The target is a phosphotyrosine protein phosphatase I domain-containing protein from Enterococcaceae.

Target sequence: MKILMICQGNICRSPSAEYLLRKMLREEKLETITIESAGLLKQTDGRVIHPKIAKWLKWYGCDAHRHHATFITHKNLAEYSYIFAMDRSIEQKLRIKYAKDFQDNIYLFGEITGSKKQLDIADPMKTKRFLVTTRKINQLCRLWTSYFMEEPE

Starting minibinder sequence: MSEERRRRIARARRLAFNAAQRLLDVIEELAELAPENSAEIERIREEVEGLYSRISDIIDRLEAES

Backbone model:
């Protein structure tokens, strides 16, 4: 099983989800689940993780200094069972432009809460709230970890 | 001594992490209970981000020196 996390730049939200979920799945001995991330902005391709995100990921025990942003066209979307969009705007772009043949594999990362208030993860490049965003993503990763532990095989 | 210093620095990071999580729990609860105070709650979130960023910078410098 392969999972792909998608945000705009692949320097804040999606690498946070990648590293945090990978760590949690390893702790639950689900290491066969592979997690990657990508972005929708070509101009950020190759950039390292945002330094404030790296700071807060370190608090959660994640070392993300080796992360490099990847533009989504470098990914073969047929490989992924789950394509997680960090917000509804990203989900819409995926459905319309990048993943027309993979509609059933696209999910909102926030949908696991069951709350309409928590569907979107705000872009910390706009809000400047990197700690709050990392914490929210960590909470969502805990919920998705529980979901994947309950899935058969 | 160097080992003891590293342990104390790690303890400081753990304490800062736990304090931030507890404070953010309070803020989330207040946001639900007092939607009319949303502007002040957002200012509090910004202040928490700034405070813990400064704390983290101090801890990061101590780790780099040890």
């Amino acid at each position: 099983m392969k999972i792909l996390m998608i945000c705009q730049g692949n320097i804040c939200r999606s690498p946070s989800a990648e590293y945090l979920l990978r760590k949690m799945l390893r702790e639950e001995k689900l290491e066969t689940i592979t997690i990657e991330s990508a972005g929708l902005l070509k101009q950020t391709d190759g950039r390292v993780i945002h330094p404030k995100i790296a700071k807060w990921l370190k608090w959660y025990g994640c070392d993300a200094h080796r992360h490099h942003a990847t533009f989504i066209t470098h990914k073969n979307l047929a490989e992924y069972s789950y394509i997680f969009a960090m917000d509804r705007s990203i989900e819409q772009k995926l459905r319309i432009k990048y993943a027309k043949d993979f509609q059933d594999n696209i999910y909102l990362f926030g949908e696991i809460t069951g709350s309409k208030k928590q569907l979107d993860i705000a872009d910390p490049m706009k809000t400047k709230r990197f700690l709050v965003t990392t914490r929210k993503i960590n909470q969502l990763c805990r919920l998705w970890t529980s979901y994947f532990m309950e899935e058969p095989e | 001594m160097s080992e003891e210093r590293r342990r104390r620095i790690a303890r400081a990071r753990r304490l800062a992490f736990n304090a931030a999580q507890r404070l953010l729990d309070v803020i989330e609860e207040l946001a639900e209970l007092a939607p009319e105070n949303s502007a002040e709650i957002e200012r509090i979130r910004e202040e928490v981000e700034g405070l813990y960023s400064r704390i983290s910078d101090i801890i990061d410098r101590l780790e780099a020196e040890s």

None of these binders was made or tested, so every structure and binding outcome here is a prediction.

## Step 1: L24W

The binder's Leu24 rests against the target's Leu131 and Arg135. What happens when it becomes tryptophan?

By the model, the variant is far less likely to bind, and the starting design remains the parent sequence. No reliable complex is predicted, possibly because the large indole ring cannot fit where leucine sat.

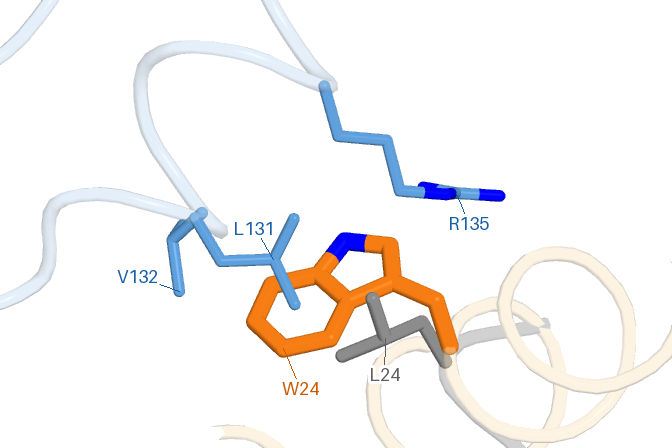
L24W beside target Leu131, Val132 and Arg135, with the old side chain gray, the new one orange and target residues blue. Only one of the repeated predictions is pictured each time, with dashes for its possible hydrogen bonds; the text follows the consensus of the predictions, so the two can differ.

## Step 2: D57P

Asp57, in the binder's second helix, forms a salt bridge with target Lys55. How does proline fare here?

Binding becomes far less likely in the model, which cannot place the binder with confidence. Proline has no charge to pair with lysine and tends to disrupt helices, and either could contribute.

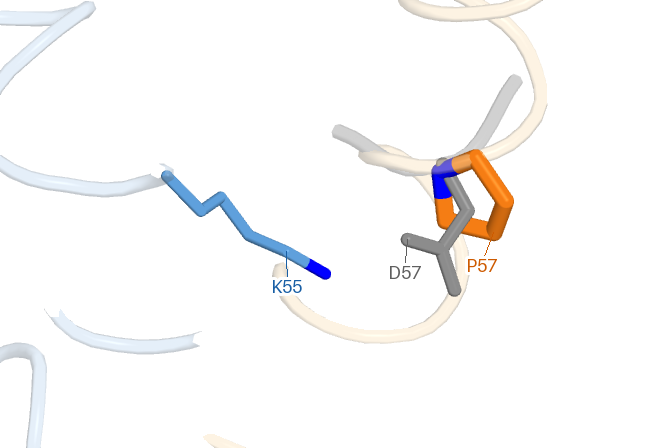
D57P overlaid on the parent's pose, with target Lys55.

## Step 3: A20I/E28D/E49Q

Binder Ala20 touches target Trp59, and binder Glu28 pairs with target Arg135. Binder Glu49 hydrogen-bonds to the target's Trp56 and the backbone of its Phe130 and Leu131. What follows from changing all three?

The model rates this variant much less likely to bind and finds no dependable pose. Crowding at position 20 is one possibility, but the edits cannot be separated.

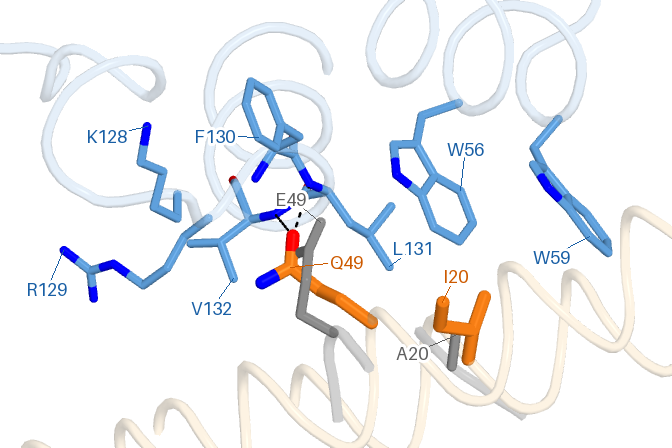
E49Q and A20I, with target Trp56, Trp59 and Lys128 through Val132.

## Step 4: Q21D

In the binder's first helix, Gln21 hydrogen-bonds to target Tyr60 and Arg135. What does a shorter, acidic side chain do?

It leaves the design less likely to bind, by the model. Asp21 gains a salt bridge with target Arg135 but loses the bond to Tyr60. A neutral amide may suit this spot better, since the binder's Asp25 and Glu28 already surround that arginine with negative charge.

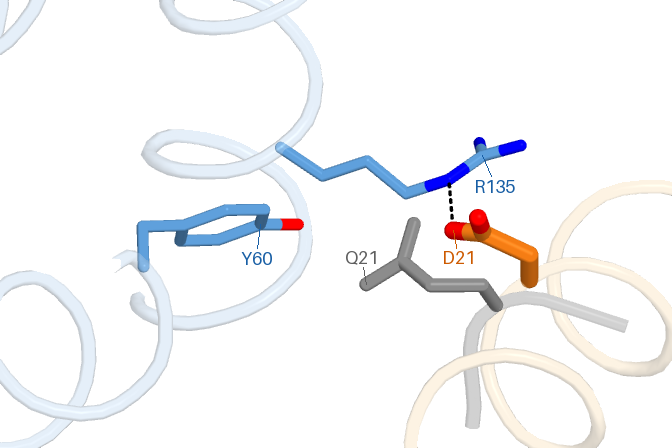
Q21D with target Tyr60 and Arg135.

## Step 5: R13Q/E28D/S56H

Binder Arg13 lies against the like-charged target Lys58, and binder Glu28 pairs with target Arg135. Binder Ser56 sits among target Lys55, Trp56 and Trp59. How does this combination compare?

The variant is predicted to be less likely to bind. Gln13 leaves the interface, while Asp28 and His56 keep their predecessors' partners. Nearby, binder Glu49 and Ser53 lose hydrogen bonds to target Trp56 and Lys55, respectively, so the bulkier histidine may be shifting the helix.

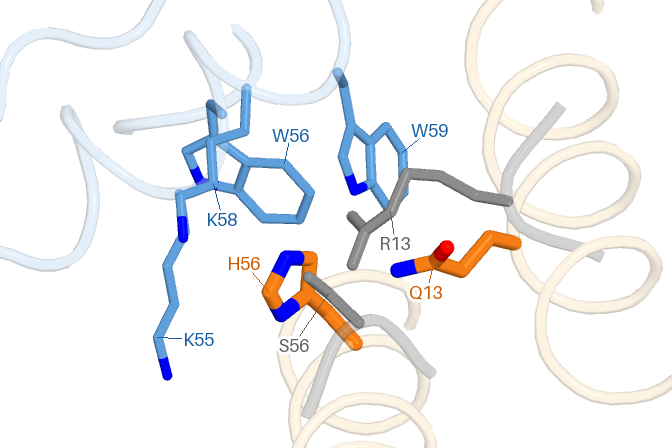
S56H and R13Q, with target Lys55, Trp56, Lys58 and Trp59.

## Step 6: F17Y/D25E/E63V

Binder Phe17 packs against target Trp59 and Tyr60, while binder Asp25 and Glu63 form salt bridges with target Arg135 and Lys58, respectively. What comes of editing them together?

The design is far less likely to bind, according to the model. With no trustworthy structure, the added hydroxyl, the longer acid and the lost charge all remain possible causes.

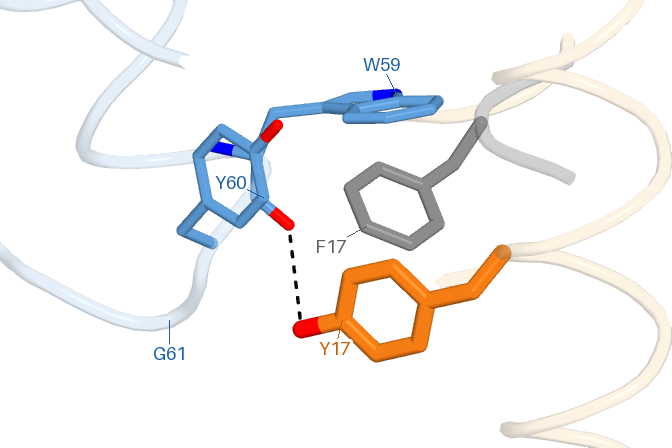
F17Y with target Trp59, Tyr60 and Gly61.

## Step 7: F17L

What if only binder Phe17 changes, offering leucine to target Trp59 and Tyr60 in place of its ring?

The modelled likelihood of binding falls sharply, and no clear pose emerges. Leucine is also hydrophobic, which suggests that this aromatic patch needs the size and flat face of phenylalanine.

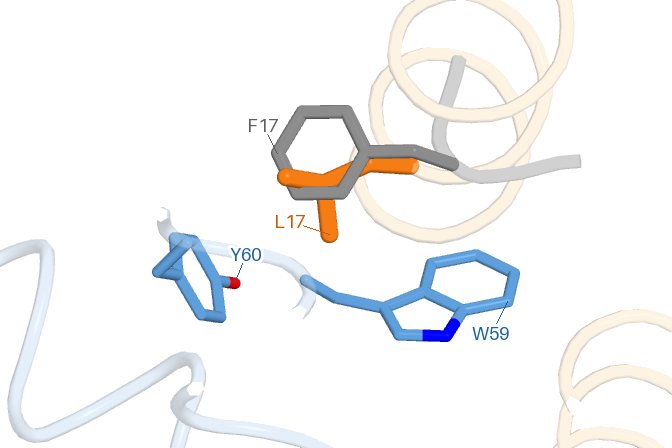
F17L with target Trp59 and Tyr60.

## Step 8: Y52F/S53D/S56A

Binder Tyr52 lies on target Trp56 and Trp59. Binder Ser53 and Ser56 hydrogen-bond to target Lys55 and Trp59, respectively. What is the effect of replacing all three hydroxyl-bearing residues?

The model finds this design far more likely to bind, and it becomes the parent sequence. Asp53 forms salt bridges with target Lys52 and Lys55, Ala56 keeps the packing against target Lys55, Trp56 and Trp59, and Phe52 only grazes the target. An acid near the lysines and a small nonpolar group against the tryptophans plausibly help, though no edit is isolated.

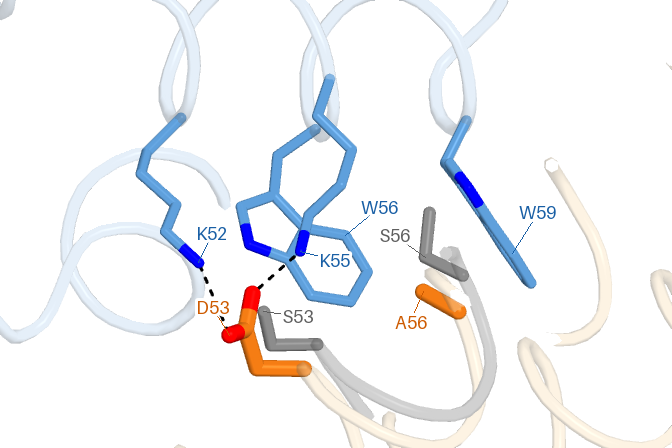
S56A and S53D, with target Lys52, Lys55, Trp56 and Trp59.

## Step 9: R45M/E46Q/D60W

In the new parent sequence, Arg45 touches target Val132, Glu46 brushes target Arg129, and Asp60 hydrogen-bonds to target Trp59. How do three uncharged replacements fare?

They make binding less likely, by the model. Met45 adds contact with target Arg129 and Trp60 leans on target Lys55 and Lys58, but target Trp59 loses its hydrogen bond and its packing with binder Arg13 and Ile59. Those losses may outweigh the gains.

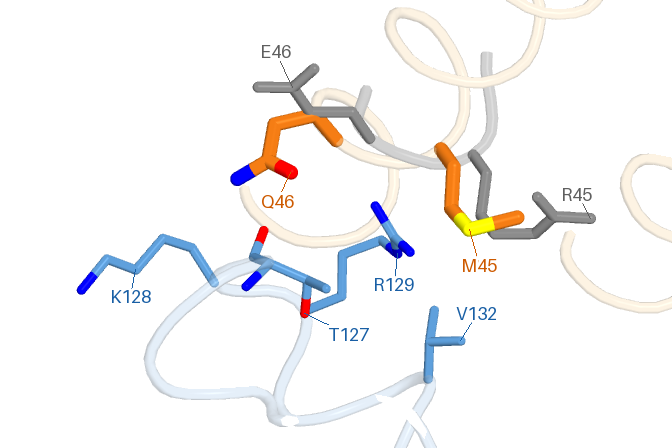
R45M and E46Q, with target Thr127, Lys128, Arg129 and Val132.

## Step 10: Q21E/L24V/R45Y

The binder's Gln21 bonds to target Tyr60 and Arg135, its Leu24 meets target Leu131 and Arg135, and its Arg45 touches target Val132. Where do these edits lead?

The result is much less likely to bind in the prediction. Glu21 forms a salt bridge with target Arg135 and Tyr45 adds contact with target Arg129, while Val24 touches target Val132 instead of Leu131. Excess negative charge or a poorer fit at position 24 could be responsible.

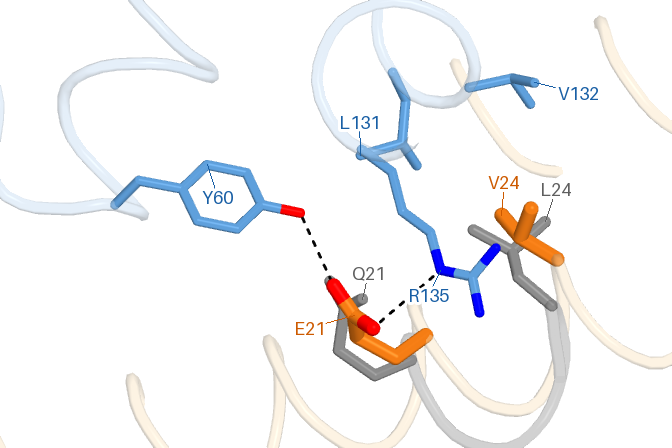
Q21E and L24V, with target Tyr60, Leu131, Val132 and Arg135.

## Step 11: L15I/E28D/E49N

Binder Leu15 has no steady target contact, and binder Glu28 pairs with target Arg135. Binder Glu49 bonds to the target backbone from Phe130 to Val132. What do isoleucine and two shorter side chains bring?

By the model, the variant is more likely to bind, and all three edits are carried forward. Ile15 stays off the interface, Asp28 keeps the salt bridge, and Asn49 holds the backbone of target Leu131 and Val132. Target Trp56 gains contacts with binder Phe17 and Asp53, perhaps reflecting better seating, though the credit cannot be assigned to one edit.

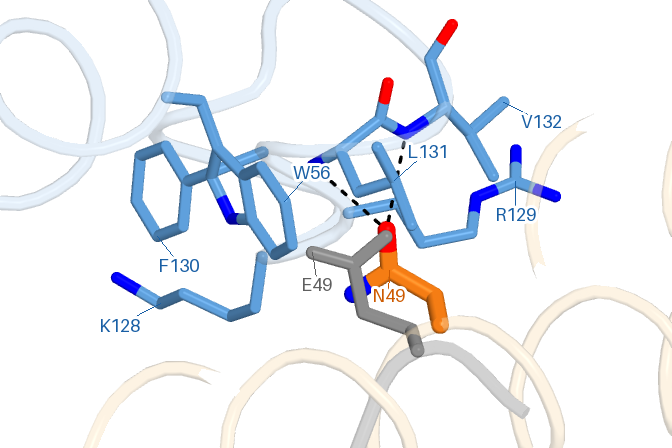
E49N with target Trp56 and Lys128 through Val132.

## Step 12: E46S

Binder Glu46 now packs against Arg129 in a target loop. What happens when it shrinks to serine?

The design becomes more likely to bind, in the model's estimate, and takes over as the parent sequence. Ser46 hardly reaches that arginine, but binder Asn49 gains packing with target Leu131, and binder Phe52 with target Trp56. The smaller residue may let the second helix settle more snugly.

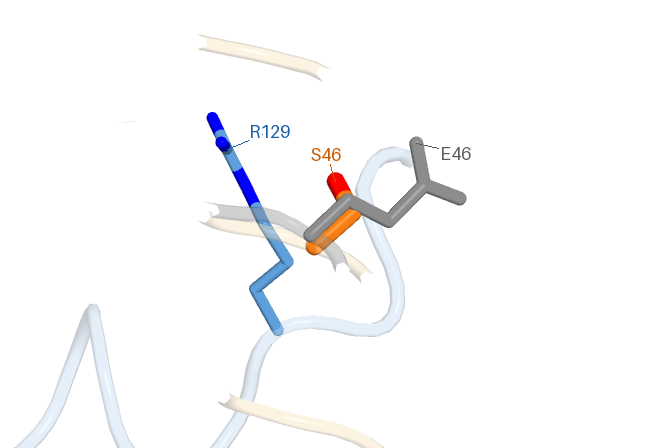
E46S with target Arg129.

## Step 13: R13K/Q21N/N49D

The binder's Arg13 rests on target Trp59, its Gln21 bonds to target Tyr60 and Arg135, and its Asn49 holds the backbone of target Leu131 and Val132. How do three conservative edits play out?

The predicted chance of binding is about the same, so the parent sequence stays. Lys13 keeps the packing, Asn21 bonds only to target Arg135, and Asp49 adds a bond to the backbone of target Phe130. Gains and losses may cancel, and the bond to target Tyr60 appears dispensable here.

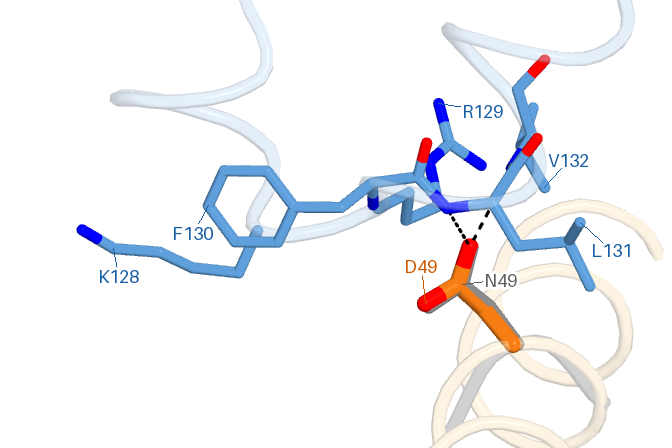
N49D with target Lys128 through Val132.

## Step 14: R13Q/D28E/D60R

Binder Arg13 and Asp60 both contact target Trp59, and binder Asp28 pairs with target Arg135. What does this set, including a charge reversal, do?

It makes the design far less likely to bind, by the model, leaving no credible pose to inspect. Arg60 might be repelled by the target's nearby Lys55 and Lys58, but it is never tried alone.

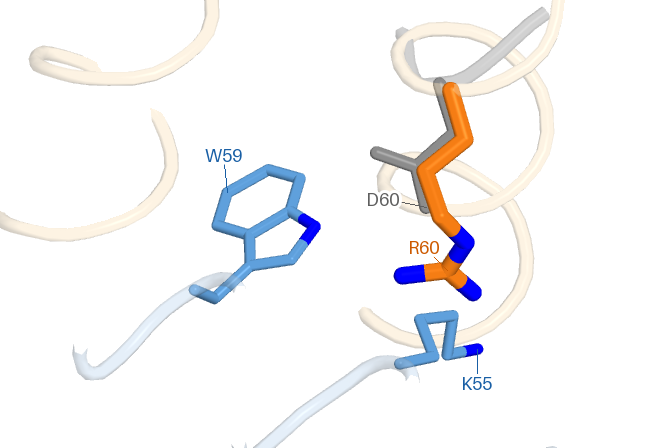
D60R overlaid on the parent's pose, with target Lys55 and Trp59.

## Step 15: R13K/N49D/A56H

Binder Arg13 touches target Trp59, binder Asn49 bonds to the target backbone, and binder Ala56 nestles against target Lys55, Trp56 and Trp59. What happens when histidine joins two edits from step 13?

The model judges the variant less likely to bind. His56 makes hydrogen bonds of its own, but binder Phe17 and Asp53 lose contacts with target Trp56, and binder Asp60 loses its bond to target Trp59. Together with steps 5 and 13, this suggests that histidine is too bulky here, without proving it.

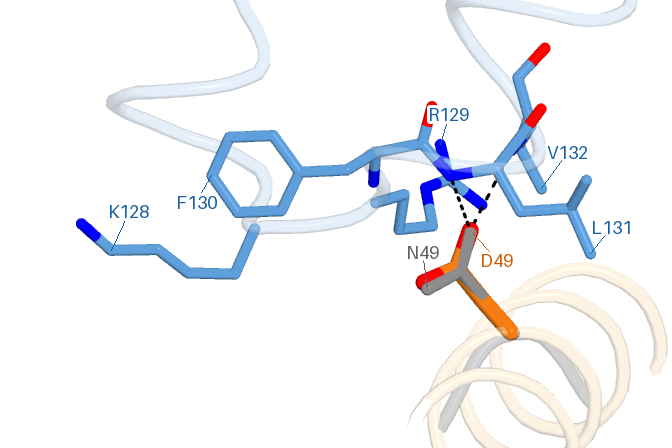
N49D beside target Lys128, Arg129, Phe130, Leu131 and Val132.

## Step 16: Q21N/L23A/D53E

Binder Gln21 bonds to target Tyr60 and Arg135, binder Leu23 has no lasting target contact, and binder Asp53 engages target Lys55 and Trp56. How does the design respond?

It is about as likely to bind as before, by the model, and the edits are not kept. Asn21 again bonds only to target Arg135. Glu53 pairs with target Lys52 and reaches the backbone of target Phe130 and Leu131, so the longer acid may simply trade partners.

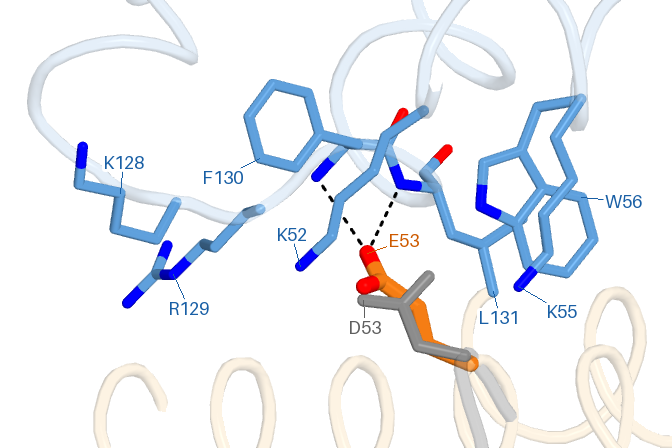
D53E with target Lys52, Lys55, Trp56 and Lys128 through Leu131.

## Step 17: F17Y

Binder Phe17 now packs against target Trp56, Trp59 and Tyr60. What difference does one added hydroxyl make?

Predicted binding becomes far less likely. Tyr17 still touches target Trp59 and Tyr60 but loses Trp56. That modest change hardly explains so large a drop, and the cost of burying a polar group among these rings may contribute.

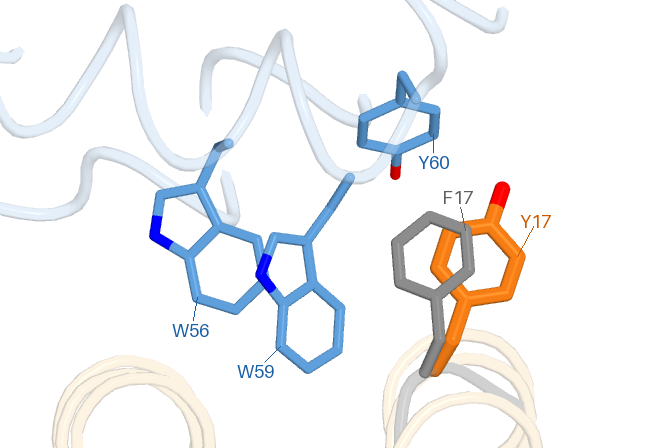
F17Y with target Trp56, Trp59 and Tyr60.

## Step 18: F17L/L24E/N49W

The binder's Phe17 sits in the target's aromatic patch, its Leu24 meets target Leu131 and Arg135, and its Asn49 bonds to the backbone of target Leu131 and Val132. What results from replacing them?

This variant is far less likely to bind, by the model, and has no well-defined pose. F17L was already costly alone. The other edits probably add to the harm by placing charge against a hydrophobic surface and bulk against the backbone.

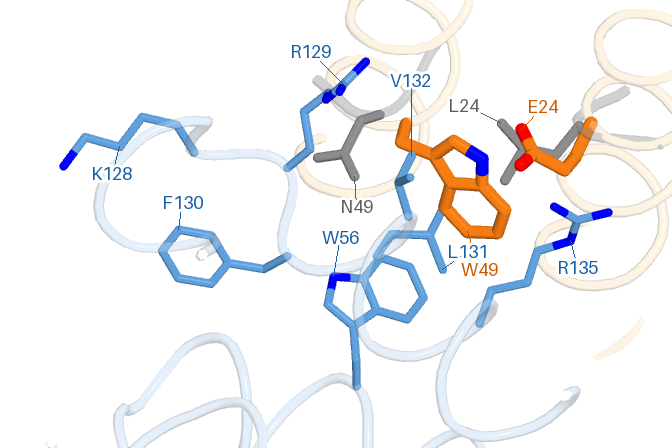
N49W and L24E overlaid on the parent's pose, with target Trp56, Lys128 through Val132, and Arg135.

## What the target wants

The best design comes from step 12. It carries L15I/E28D/E46S/E49N/Y52F/S53D/S56A, has a confidently predicted interface and is, by the model, far more likely to bind than the starting design.

Final sequence: MSEERRRRIARARRIAFNAAQRLLDVIDELAELAPENSAEIERIRSEVNGLFDRIADIIDRLEAES

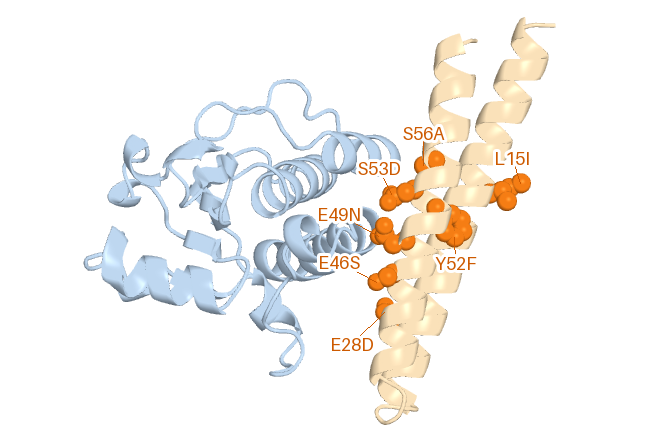
The final complex, with the target pale blue, the binder pale orange and side chains that differ from the start as orange spheres.

On the binder's first helix, the predictions favor phenylalanine at 17 against target Trp56, Trp59 and Tyr60, and leucine at 24 against target Leu131 and Arg135. Around that arginine, they favor a neutral amide at binder position 21 alongside acids at 25 and 28.

On the second helix, they favor a small serine at 46 and a short polar side chain at 49, asparagine or perhaps aspartate, to hydrogen-bond with the backbone of target Leu131 and Val132. Acids at binder positions 53 and 57 complement target Lys55, while phenylalanine at 52, alanine at 56 and aspartate at 60 meet the target's tryptophans. Several of these preferences rest on grouped edits and are less certain.

The predictions argue against leucine or tyrosine at binder position 17, tryptophan at 24, an acid at 21 and proline at 57, and more tentatively against histidine at 56 or a large residue at 60. A new salt bridge or extra packing does not by itself improve predicted binding, so each edit is best judged by what happens to its neighbors as well.